# Fitting a minibinder to a Sphingobacterium core-binding domain protein

A phenylalanine on one of the target's helices marked this binding site, with other aromatic rings nearby and an arginine and a glutamate on either side. The target was a core-binding (CB) domain-containing protein from Sphingobacterium, possibly just one domain of it, and the starting design was a 94-residue minibinder.

Target sequence: MVSSEKIKNDYLKLLQLIEKEAANETTIQAYLNYLNNYKDRFINEDNIQHGQELREFLKGANRFSDEFSFSNQNISQIRTLINSIYESLNNS

Starting binder sequence: SNKELEKAIASAKKFASLFPRASKVVDEGIEELMNAENPFEVFDIGGRIGDELAREVLEEAGEESEEILAYVARLRKKFLYVTLLYATLKAQNQ

Predicted structure:
């Protein structure tokens, strides 16, 4: 029951939170830059290949979540969004 | 850019130099990152090397003091930065 629109909305929310965290954190800024390189591919409809690329990227990014030094304020929501997108792409 | 990547590499190598085995892991990991064909391989390499760095520093230090754990965290973060710069470079060349 997961739609492409929900995945896109979760991805945009994730980008917003990462932008907030990137101020004054070089590694998080690099992560944001990488995500922005793929933003248009993923937000455009709906090539399953783009979904698989994002899934593989989030699999790797989820592995590193502890090392990004996200703030206590946002880390829980960031992890929740990563997992939500990952599970949505896995069940498509 | 190549200049930021070179600076990030030098920073990671200098920071790792305190522990010879960890330093070797950094050098070999960077070689693997350089030879990766796509961003997904880059992230797989980065994750494995990050885990190896933690293991090697802890074994060489022989303790898990707060200071050593902080060193491990910082070294992993420096290598993650190198990994992300390589991932971006590979993505731009697709």
């Amino acid at each position: 029951m997961v739609s492409s629109e929900k995945i896109k909305n979760d991805y945009l929310k994730l980008l917003q939170l990462i932008e907030k965290e990137a101020a004054n954190e070089t590694t998080i800024q690099a992560y944001l830059n990488y995500l922005n390189n793929y933003k248009d591919r993923f937000i455009n409809e709906d090539n399953i290949q783009h979904g698989q690329e994002l899934r593989e990227f989030l699999k790797g990014a989820n592995r590193f979540s502890d090392e990004f030094s996200f703030s206590n304020q946002n880390i829980s929501q960031i992890r929740t969004l990563i997992n939500s997108i990952y599970e949505s792409l896995n069940n498509s | 850019s190549n200049k930021e990547l070179e600076k990030a590499i030098a920073s990671a190598k200098k920071f790792a130099s305190l522990f010879p085995r960890a330093s070797k892991v950094v050098d070999e990991g960077i070689e693997e990152l350089m030879n990766a064909e796509n961003p997904f391989e880059v992230f797989d390499i980065g994750g494995r090397i990050g885990d190896e760095l933690a293991r090697e520093v802890l074994e060489e230090a022989g303790e898990e003091s707060e200071e050593i754990l902080a060193y491990v965290a910082r070294l992993r973060k420096k290598f993650l930065y190198v990994t992300l710069l390589y991932a971006t470079l590979k993505a731009q060349n697709q």

Every structure and binding effect here was computed rather than measured.

The binder met the target with its third and fourth helices. Helix 3 laid Phe43 against the target's Tyr34, Phe57 and Phe64, while helix 4 ran Leu80, Tyr81, Leu84 and Ala87 along the target helix spanning Thr26 to Tyr34. Each step started from the baseline, meaning the best design up to that point, and was judged against it.

## Step 1: D51Y/Y81W/L84F

The binder's Asp51 formed a salt bridge with target Arg63. Its Tyr81 lay against target Thr26 and Ala30, and its Leu84 against target Ala30, Tyr31 and Phe68. All three became larger, aromatic residues.

Predicted binding worsened, and the starting design remained the baseline. The new side chains could not be placed reliably. Losing the salt bridge or crowding helix 4 might have been responsible, but the edits could not be separated.

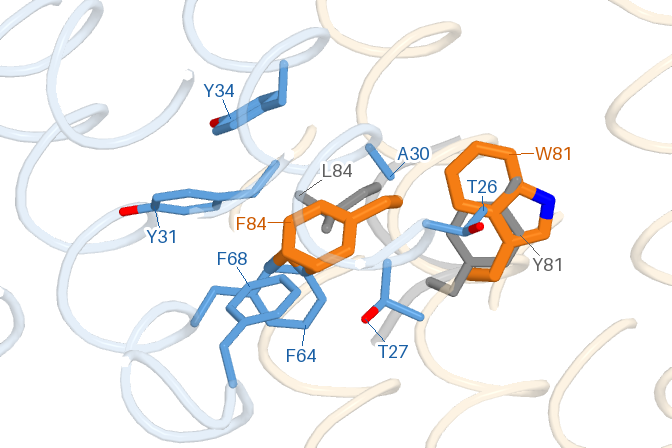
L84F and Y81W, with old side chains in gray, new ones in orange and target residues, including Thr26, Ala30, Tyr31 and Phe68, in blue. Dashes in these pictures mark polar contacts in a single prediction; the text goes by what most predictions agree on, which may be fewer bonds.

## Step 2: G50K

Lysine replaced the binder's Gly50, a helix 3 residue with no consistent target contact.

The predicted effect on binding was favorable, and G50K entered the baseline. Lys50 lay against target Phe64 and Glu67 and formed a salt bridge with the latter. Lysine probably suited this spot because its methylenes could cover the ring while its amine reached the carboxylate. Among other shifts, binder Thr83 picked up target Phe64, and binder Asp51 lost its salt bridge to Arg63.

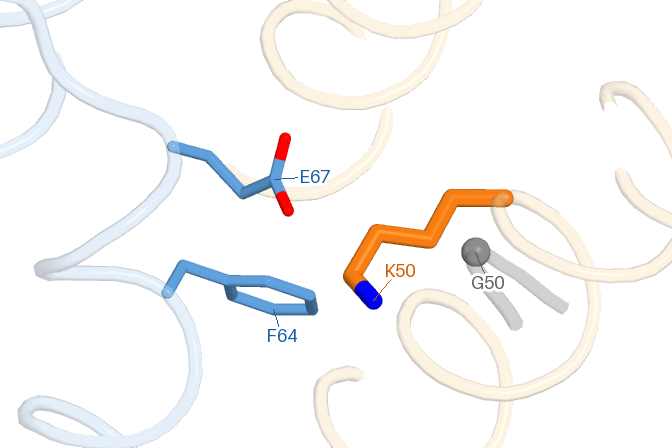
G50K beside the target's Phe64 and Glu67.

## Step 3: D44L/Y81W/Q92K

The binder's Asp44 only grazed target Arg63, as its Gln92 did target Asn37, while its Tyr81 rested on target Thr26 and Ala30.

Relative to the baseline, the combination was predicted to be strongly detrimental, and it was dropped. No dependable bound arrangement emerged. Tryptophan at position 81 had now appeared in two losing sets, which made it suspect without establishing it as the cause.

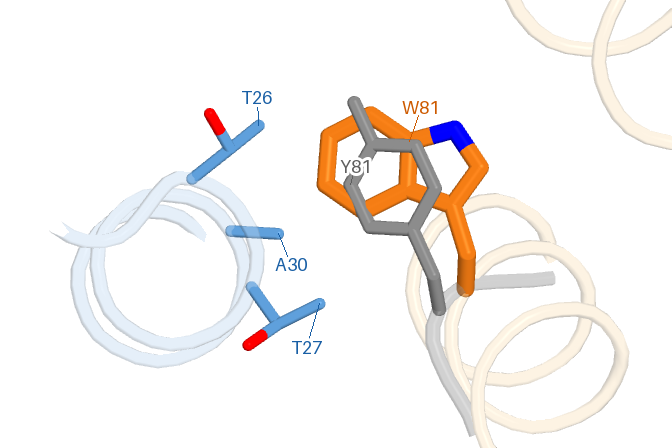
Y81W near the target's Thr26, Thr27 and Ala30.

## Step 4: L80F/Y81L/A87Y

These edits all lay on the binder's helix 4. Leu80 sat among target Thr27, Phe64 and Phe68, Tyr81 against target Thr26 and Ala30, and Ala87 against target Tyr34.

Modelled binding worsened sharply, and the baseline stood. The complex was too uncertain to read contacts from. Adding two rings to a closely fitted helix face may have held the proteins apart.

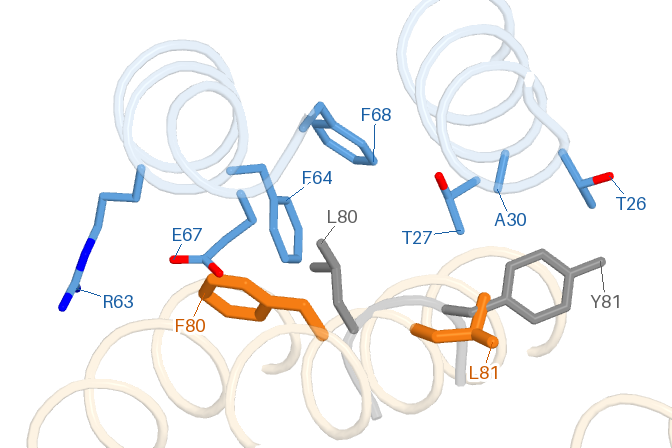
L80F and Y81L with target residues including Thr27, Ala30, Phe64 and Phe68.

## Step 5: D44N/K50H/L84A

The binder's Asp44 brushed target Arg63, its Lys50 engaged target Phe64 and Glu67, and its Leu84 touched target Thr27, Ala30, Tyr31 and Phe68.

The computed effect on binding was very unfavorable, and none of the edits was kept. There was no trustworthy pose. Histidine is shorter than lysine and mostly uncharged, and alanine fills far less space than leucine, so both charge pairing and hydrophobic packing could have suffered.

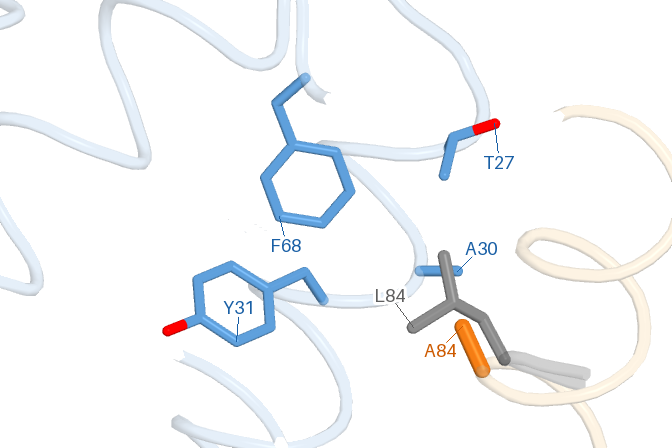
L84A among the target's Thr27, Ala30, Tyr31 and Phe68.

## Step 6: G46M/A73K/L84Y

In the binder, Gly46 scarcely reached target Phe64, Ala73 had no regular partner, and Leu84 again sat against target Thr27, Ala30, Tyr31 and Phe68.

This set was predicted to benefit binding, and all three edits were carried forward. Tyr84 lay among target Ala30, Tyr31, Tyr34 and Phe68 and hydrogen-bonded to the backbone of target Ala61. Met46 leaned on target Phe64, while Lys73 found no lasting contact. Tyrosine seemed well matched to an aromatic hollow with an accessible backbone group, although this step alone could not divide the credit.

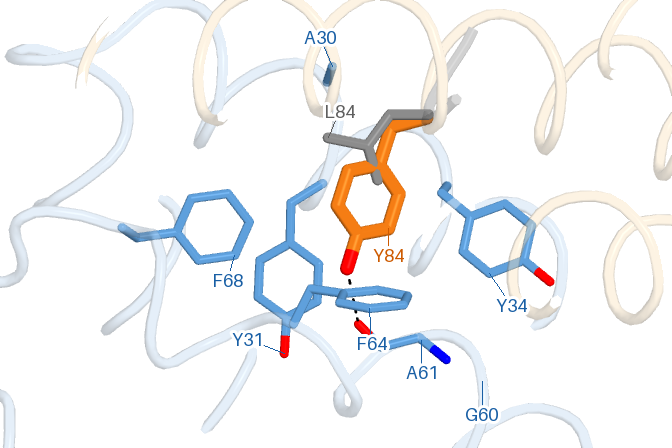
L84Y with target residues including Tyr31, Tyr34, Ala61 and Phe68.

## Step 7: F43L/L80F/Y81L

The binder's Phe43 now covered target Tyr34, Gly60, Ala61 and Phe64. Its Leu80 met target Thr27, Phe64, Glu67 and Phe68, and its Tyr81 met target Thr26, Thr27 and Ala30.

Predicted binding fell steeply, leaving the baseline unchanged. The binder had no well-defined placement. All three positions stayed largely hydrophobic, which suggested that shape mattered at one or more of them.

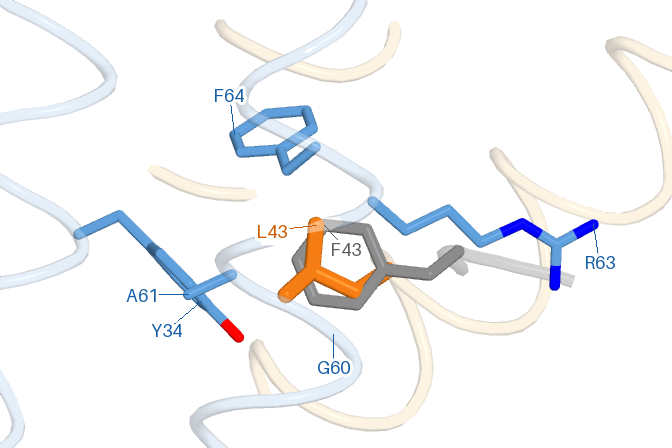
F43L facing the target's Tyr34, Gly60, Ala61, Arg63 and Phe64.

## Step 8: I68V

The binder's Ile68, on helix 4 and without a stable target contact, was shortened to valine.

The modelled effect on binding was favorable, so I68V joined the baseline. Val68 did not engage the target either, though binder Lys50 regained packing against target Glu67 that had lapsed in step 6. The helices may have settled differently, but the contacts did not clearly explain the gain.

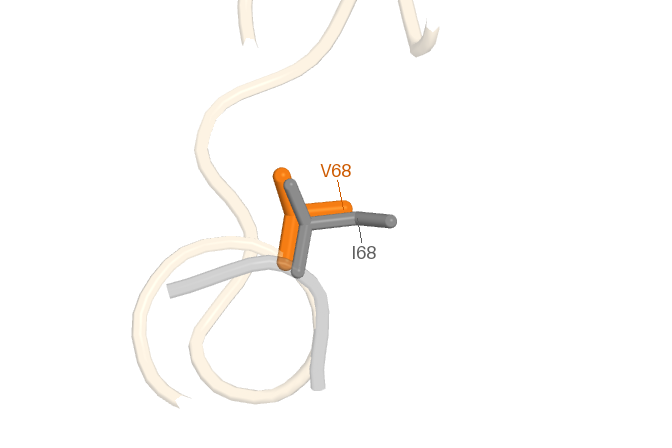
I68V on the binder, with no target residue near enough to be drawn.

## Step 9: A87K

Lysine replaced the binder's Ala87, whose methyl group sat against target Tyr34.

A87K was expected to be highly detrimental to binding and was discarded. No reliable complex was obtained. Because the edit stood alone, the loss belonged to position 87, where there was probably too little room for a long, charged side chain.

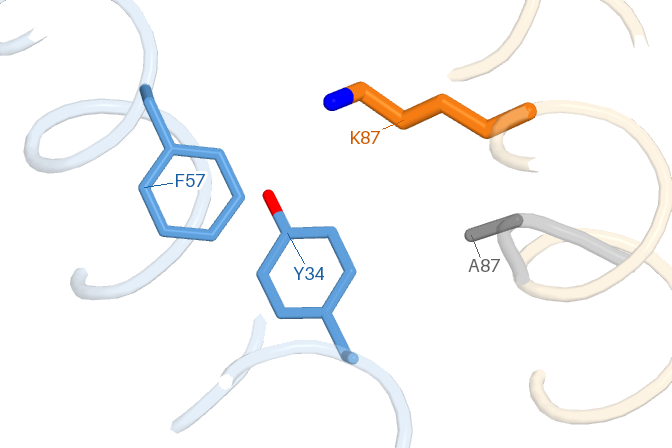
A87K near the target's Tyr34 and Phe57.

## Step 10: F43A/Y81L/L85Y

The binder's Phe43 lay over target Tyr34, Gly60, Ala61 and Phe64 and shared a backbone hydrogen bond with target Arg63. Its Tyr81 covered target Thr26, Thr27 and Ala30, and its Leu85 just skimmed Ala30.

Computed binding became much worse, and the set was rejected. Ala43 kept only target Gly60, Leu81 kept only target Thr26, and Tyr85 remained marginal. Binder Lys77 also lost its hydrogen bond to target Ser69. Removing two rings apparently cost packing that a new ring at the edge could not replace.

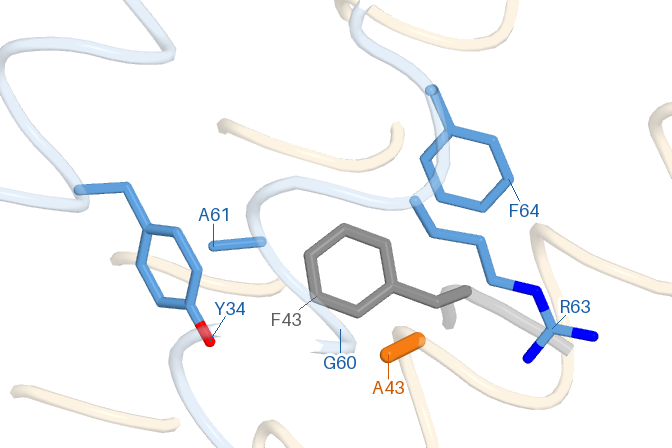
F43A opposite the target's Tyr34, Gly60, Ala61, Arg63 and Phe64.

## Step 11: A87F

The binder's Ala87, still against target Tyr34, became phenylalanine.

The predicted effect on binding was strongly unfavorable, and alanine stayed. The pose was again unresolved. Since a hydrophobic ring had failed just as lysine had, size looked a likelier problem than charge, a reading also consistent with the tyrosine in step 4.

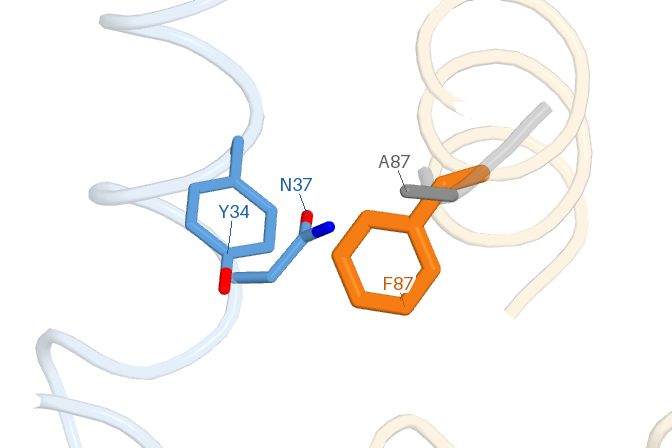
A87F beside the target's Tyr34 and Asn37.

## Step 12: Y84L

The binder's Tyr84, nestled among target Ala30, Tyr31, Tyr34 and Phe68 and hydrogen-bonded to the Ala61 backbone, was returned to leucine.

Against the baseline, this was predicted to be very detrimental, so tyrosine was retained. Leu84 still touched target Ala30, Tyr31 and Phe68, but it missed Tyr34 and could not make the hydrogen bond. Binder Phe43 also slipped off target Ala61. The reversal isolated Tyr84 as an important part of step 6, probably through both its reach and its hydroxyl.

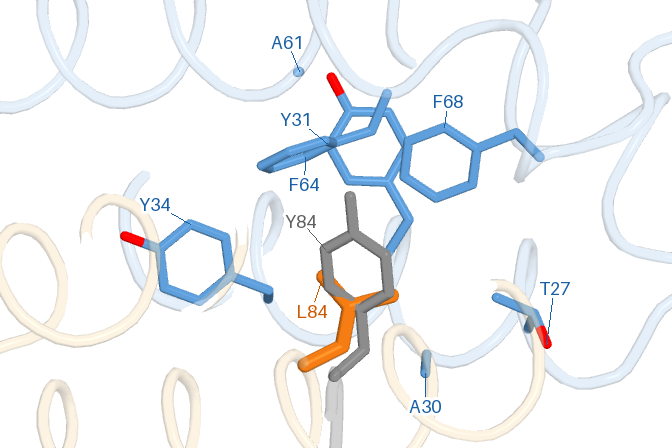
Y84L with target residues including Ala30, Tyr31, Tyr34, Ala61 and Phe68.

## Step 13: L80S

Serine replaced the binder's Leu80, which filled the space between target Thr27, Phe64, Glu67 and Phe68.

Modelled binding deteriorated greatly, and the edit was dropped. No convincing bound pose remained. A small polar side chain would likely have left a gap beside the target's two phenylalanines and buried little of their surface.

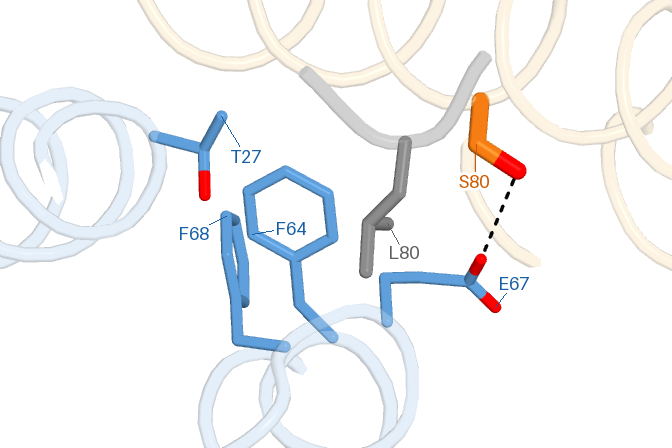
L80S among the target's Thr27, Phe64, Glu67 and Phe68.

## Step 14: G47Q

The binder's Gly47, in glancing contact with target Arg63 and Phe64, became glutamine.

The computed effect on binding was unfavorable, and glycine stayed. Gln47 did rest on target Phe64, and no other contact disappeared, so the contacts left the loss unexplained. Perhaps the amide was awkward to accommodate where the helices passed so closely.

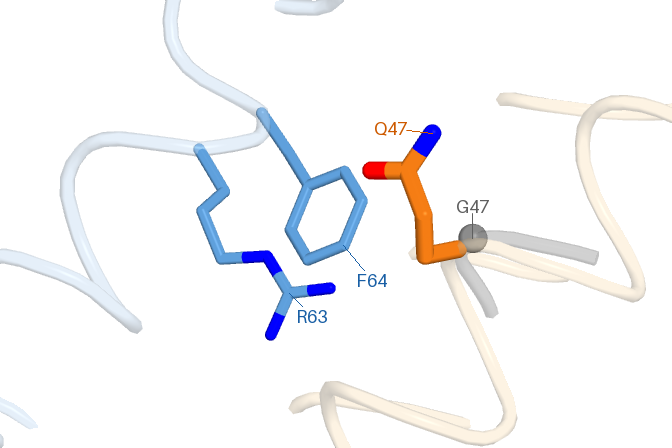
G47Q next to the target's Arg63 and Phe64.

## Step 15: F43N

Asparagine replaced the binder's Phe43, whose ring spanned target Tyr34, Gly60, Ala61 and Phe64.

F43N was predicted to harm binding severely and was not kept. Asn43 preserved the backbone hydrogen bond with target Arg63 and added a bond to the backbone of target Glu56, but the ring's packing vanished. The binder's Pro39 also left target Tyr34, its Leu80 left target Thr27, and its Asp44 lost a salt bridge it had by then formed with Arg63. The new polar bond seemed a poor trade for broad hydrophobic cover.

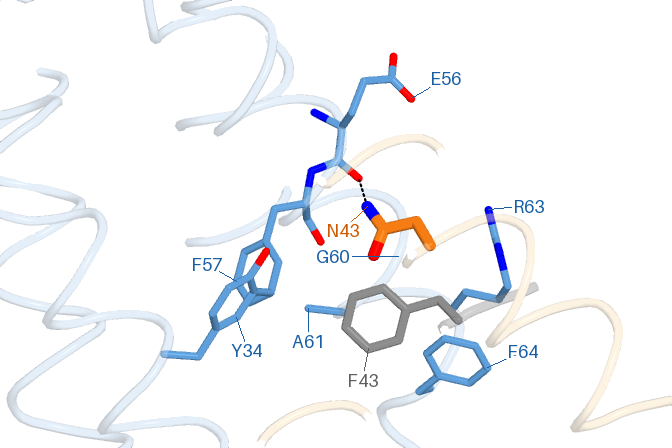
F43N with target residues including Tyr34, Glu56, Arg63 and Phe64.

## Step 16: M46A

The binder's Met46, which leaned on target Phe64, was trimmed to alanine.

Predicted binding held about level, and the baseline kept methionine. Ala46 still reached Phe64, although binder Leu80 lost touch with target Thr27 and Phe68. Most of the methionine side chain therefore appeared dispensable, with a methyl group enough to meet the ring.

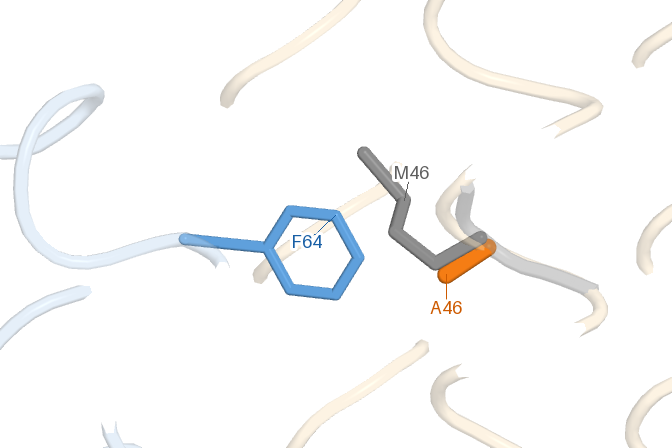
M46A against the target's Phe64.

## Step 17: S11D/F40H/R74E

The binder's Ser11, on helix 1, and Arg74, on helix 4, had no persistent target contacts. Its Phe40, on helix 3, lay against target Glu56 and Phe57.

The modelled effect on binding was favorable, and all three edits entered the baseline. None of the new residues consistently touched the target, and binder Lys50 lost its packing on target Glu67 while keeping the salt bridge. The contacts did not account for the improvement. The binder's more negative charge or a change in its own fold might have contributed, but no single edit could be credited.

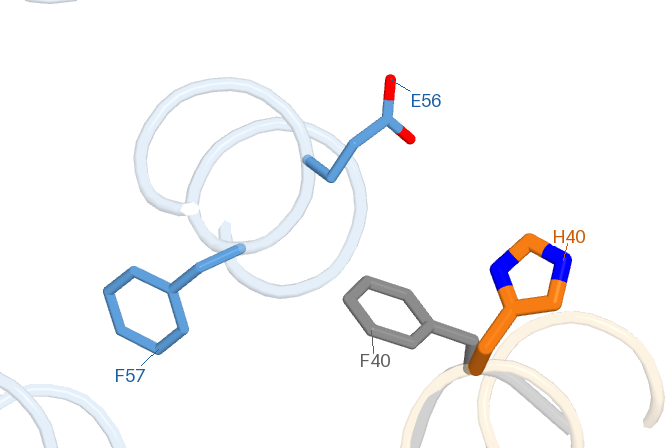
F40H near the target's Glu56 and Phe57.

## Step 18: L18K/M46A/Y84L

The binder's Leu18, on helix 1, had no regular target partner. Its Met46 touched target Phe64, and its Tyr84 occupied the aromatic hollow, bonded to the backbone of target Ala61.

Relative to the baseline, the set was expected to be strongly detrimental to binding, and it was rejected. Lys18 made no lasting contact and Ala46 kept Phe64, but Leu84 lacked both the hydrogen bond and the contact with target Tyr34. Binder Phe43 shifted from target Ala61 and Phe64 toward Phe57, and binder Asp44 lost its salt bridge. Given steps 12 and 16, Y84L was the likeliest cause, though L18K could have contributed.

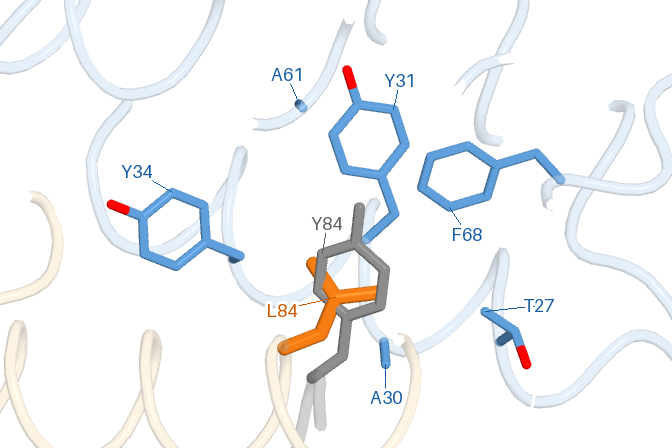
Y84L amid the target's Thr27, Ala30, Tyr31, Tyr34, Ala61 and Phe68.

## Step 19: Y84L

The binder's Tyr84 alone became leucine, now in the baseline from step 17. The tyrosine still touched target Ala30, Tyr31, Tyr34 and Phe68 and bonded to the Ala61 backbone.

Predicted binding worsened greatly, and Tyr84 stayed. Leucine again gave up target Tyr34 and the hydrogen bond, while binder Phe43 moved off target Gly60 and Ala61 toward Phe57. New hydrogen bonds from binder Lys50 and Ala91, to target Arg63 and Arg41 respectively, did not compensate. Phe43 had lost Ala61 in every such reversal, suggesting that Tyr84 also helped to seat that ring.

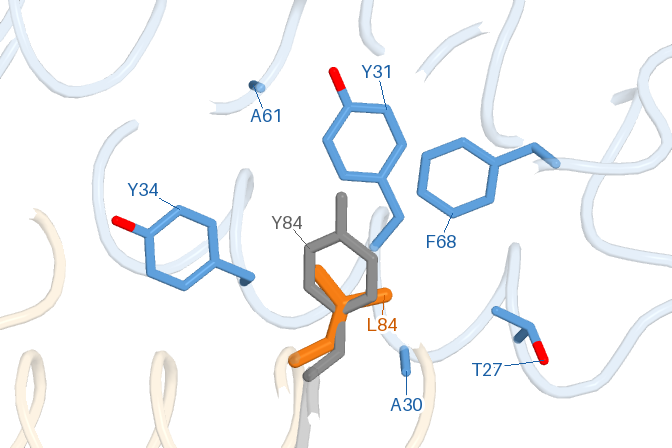
Y84L shown with target residues including Tyr31, Tyr34, Ala61 and Phe68.

## The resulting design

The best design overall was the one from step 17, carrying S11D/F40H/G46M/G50K/I68V/A73K/R74E/L84Y. It was predicted to bind far better than the starting design, and its interface was modelled with confidence.

Final binder sequence: SNKELEKAIADAKKFASLFPRASKVVDEGIEELMNAENPHEVFDIMGRIKDELAREVLEEAGEESEEVLAYVKELRKKFLYVTYLYATLKAQNQ

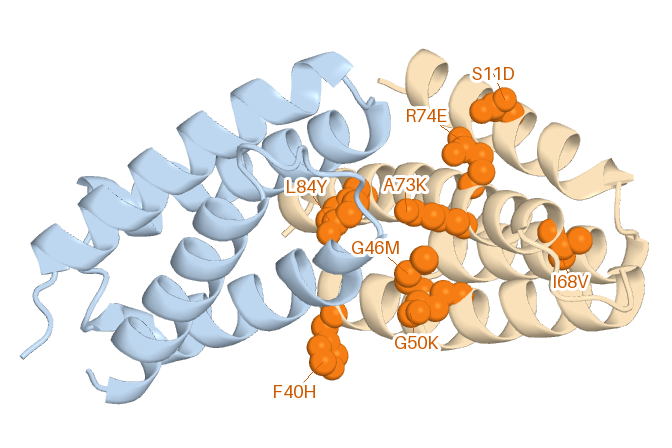
The whole final complex, with the target in pale blue, the binder in pale orange and side chains that differ from the start as orange spheres.

## What this target wanted from a binder

The predictions favored a closely fitted hydrophobic core over the target's Tyr31, Tyr34, Phe64 and Phe68, carried by binder positions 43, 80 and 84. Position 84 did best with tyrosine, which combined aromatic packing with a hydrogen bond to the backbone of target Ala61. Position 43 favored phenylalanine across target Gly60 and Ala61, and position 80 favored leucine. The binder's Tyr81 covered the target's threonines and seemed worth keeping, although it was only ever changed alongside other residues.

Around that core, the models favored complementary charges, most clearly lysine at binder position 50, lying along target Phe64 and pairing with Glu67. The final model also paired binder Asp44 with target Arg63 and binder Lys77 with target Glu25, though neither pairing was tested alone. Binder position 46 accepted either methionine or alanine.

Where the helices approached closely, the predictions preferred small residues, with alanine at binder position 87 and glycine at 47. They argued against adding bulk at either site, against small polar side chains at 43 or 80, and against exchanging the tyrosine at 84 for leucine.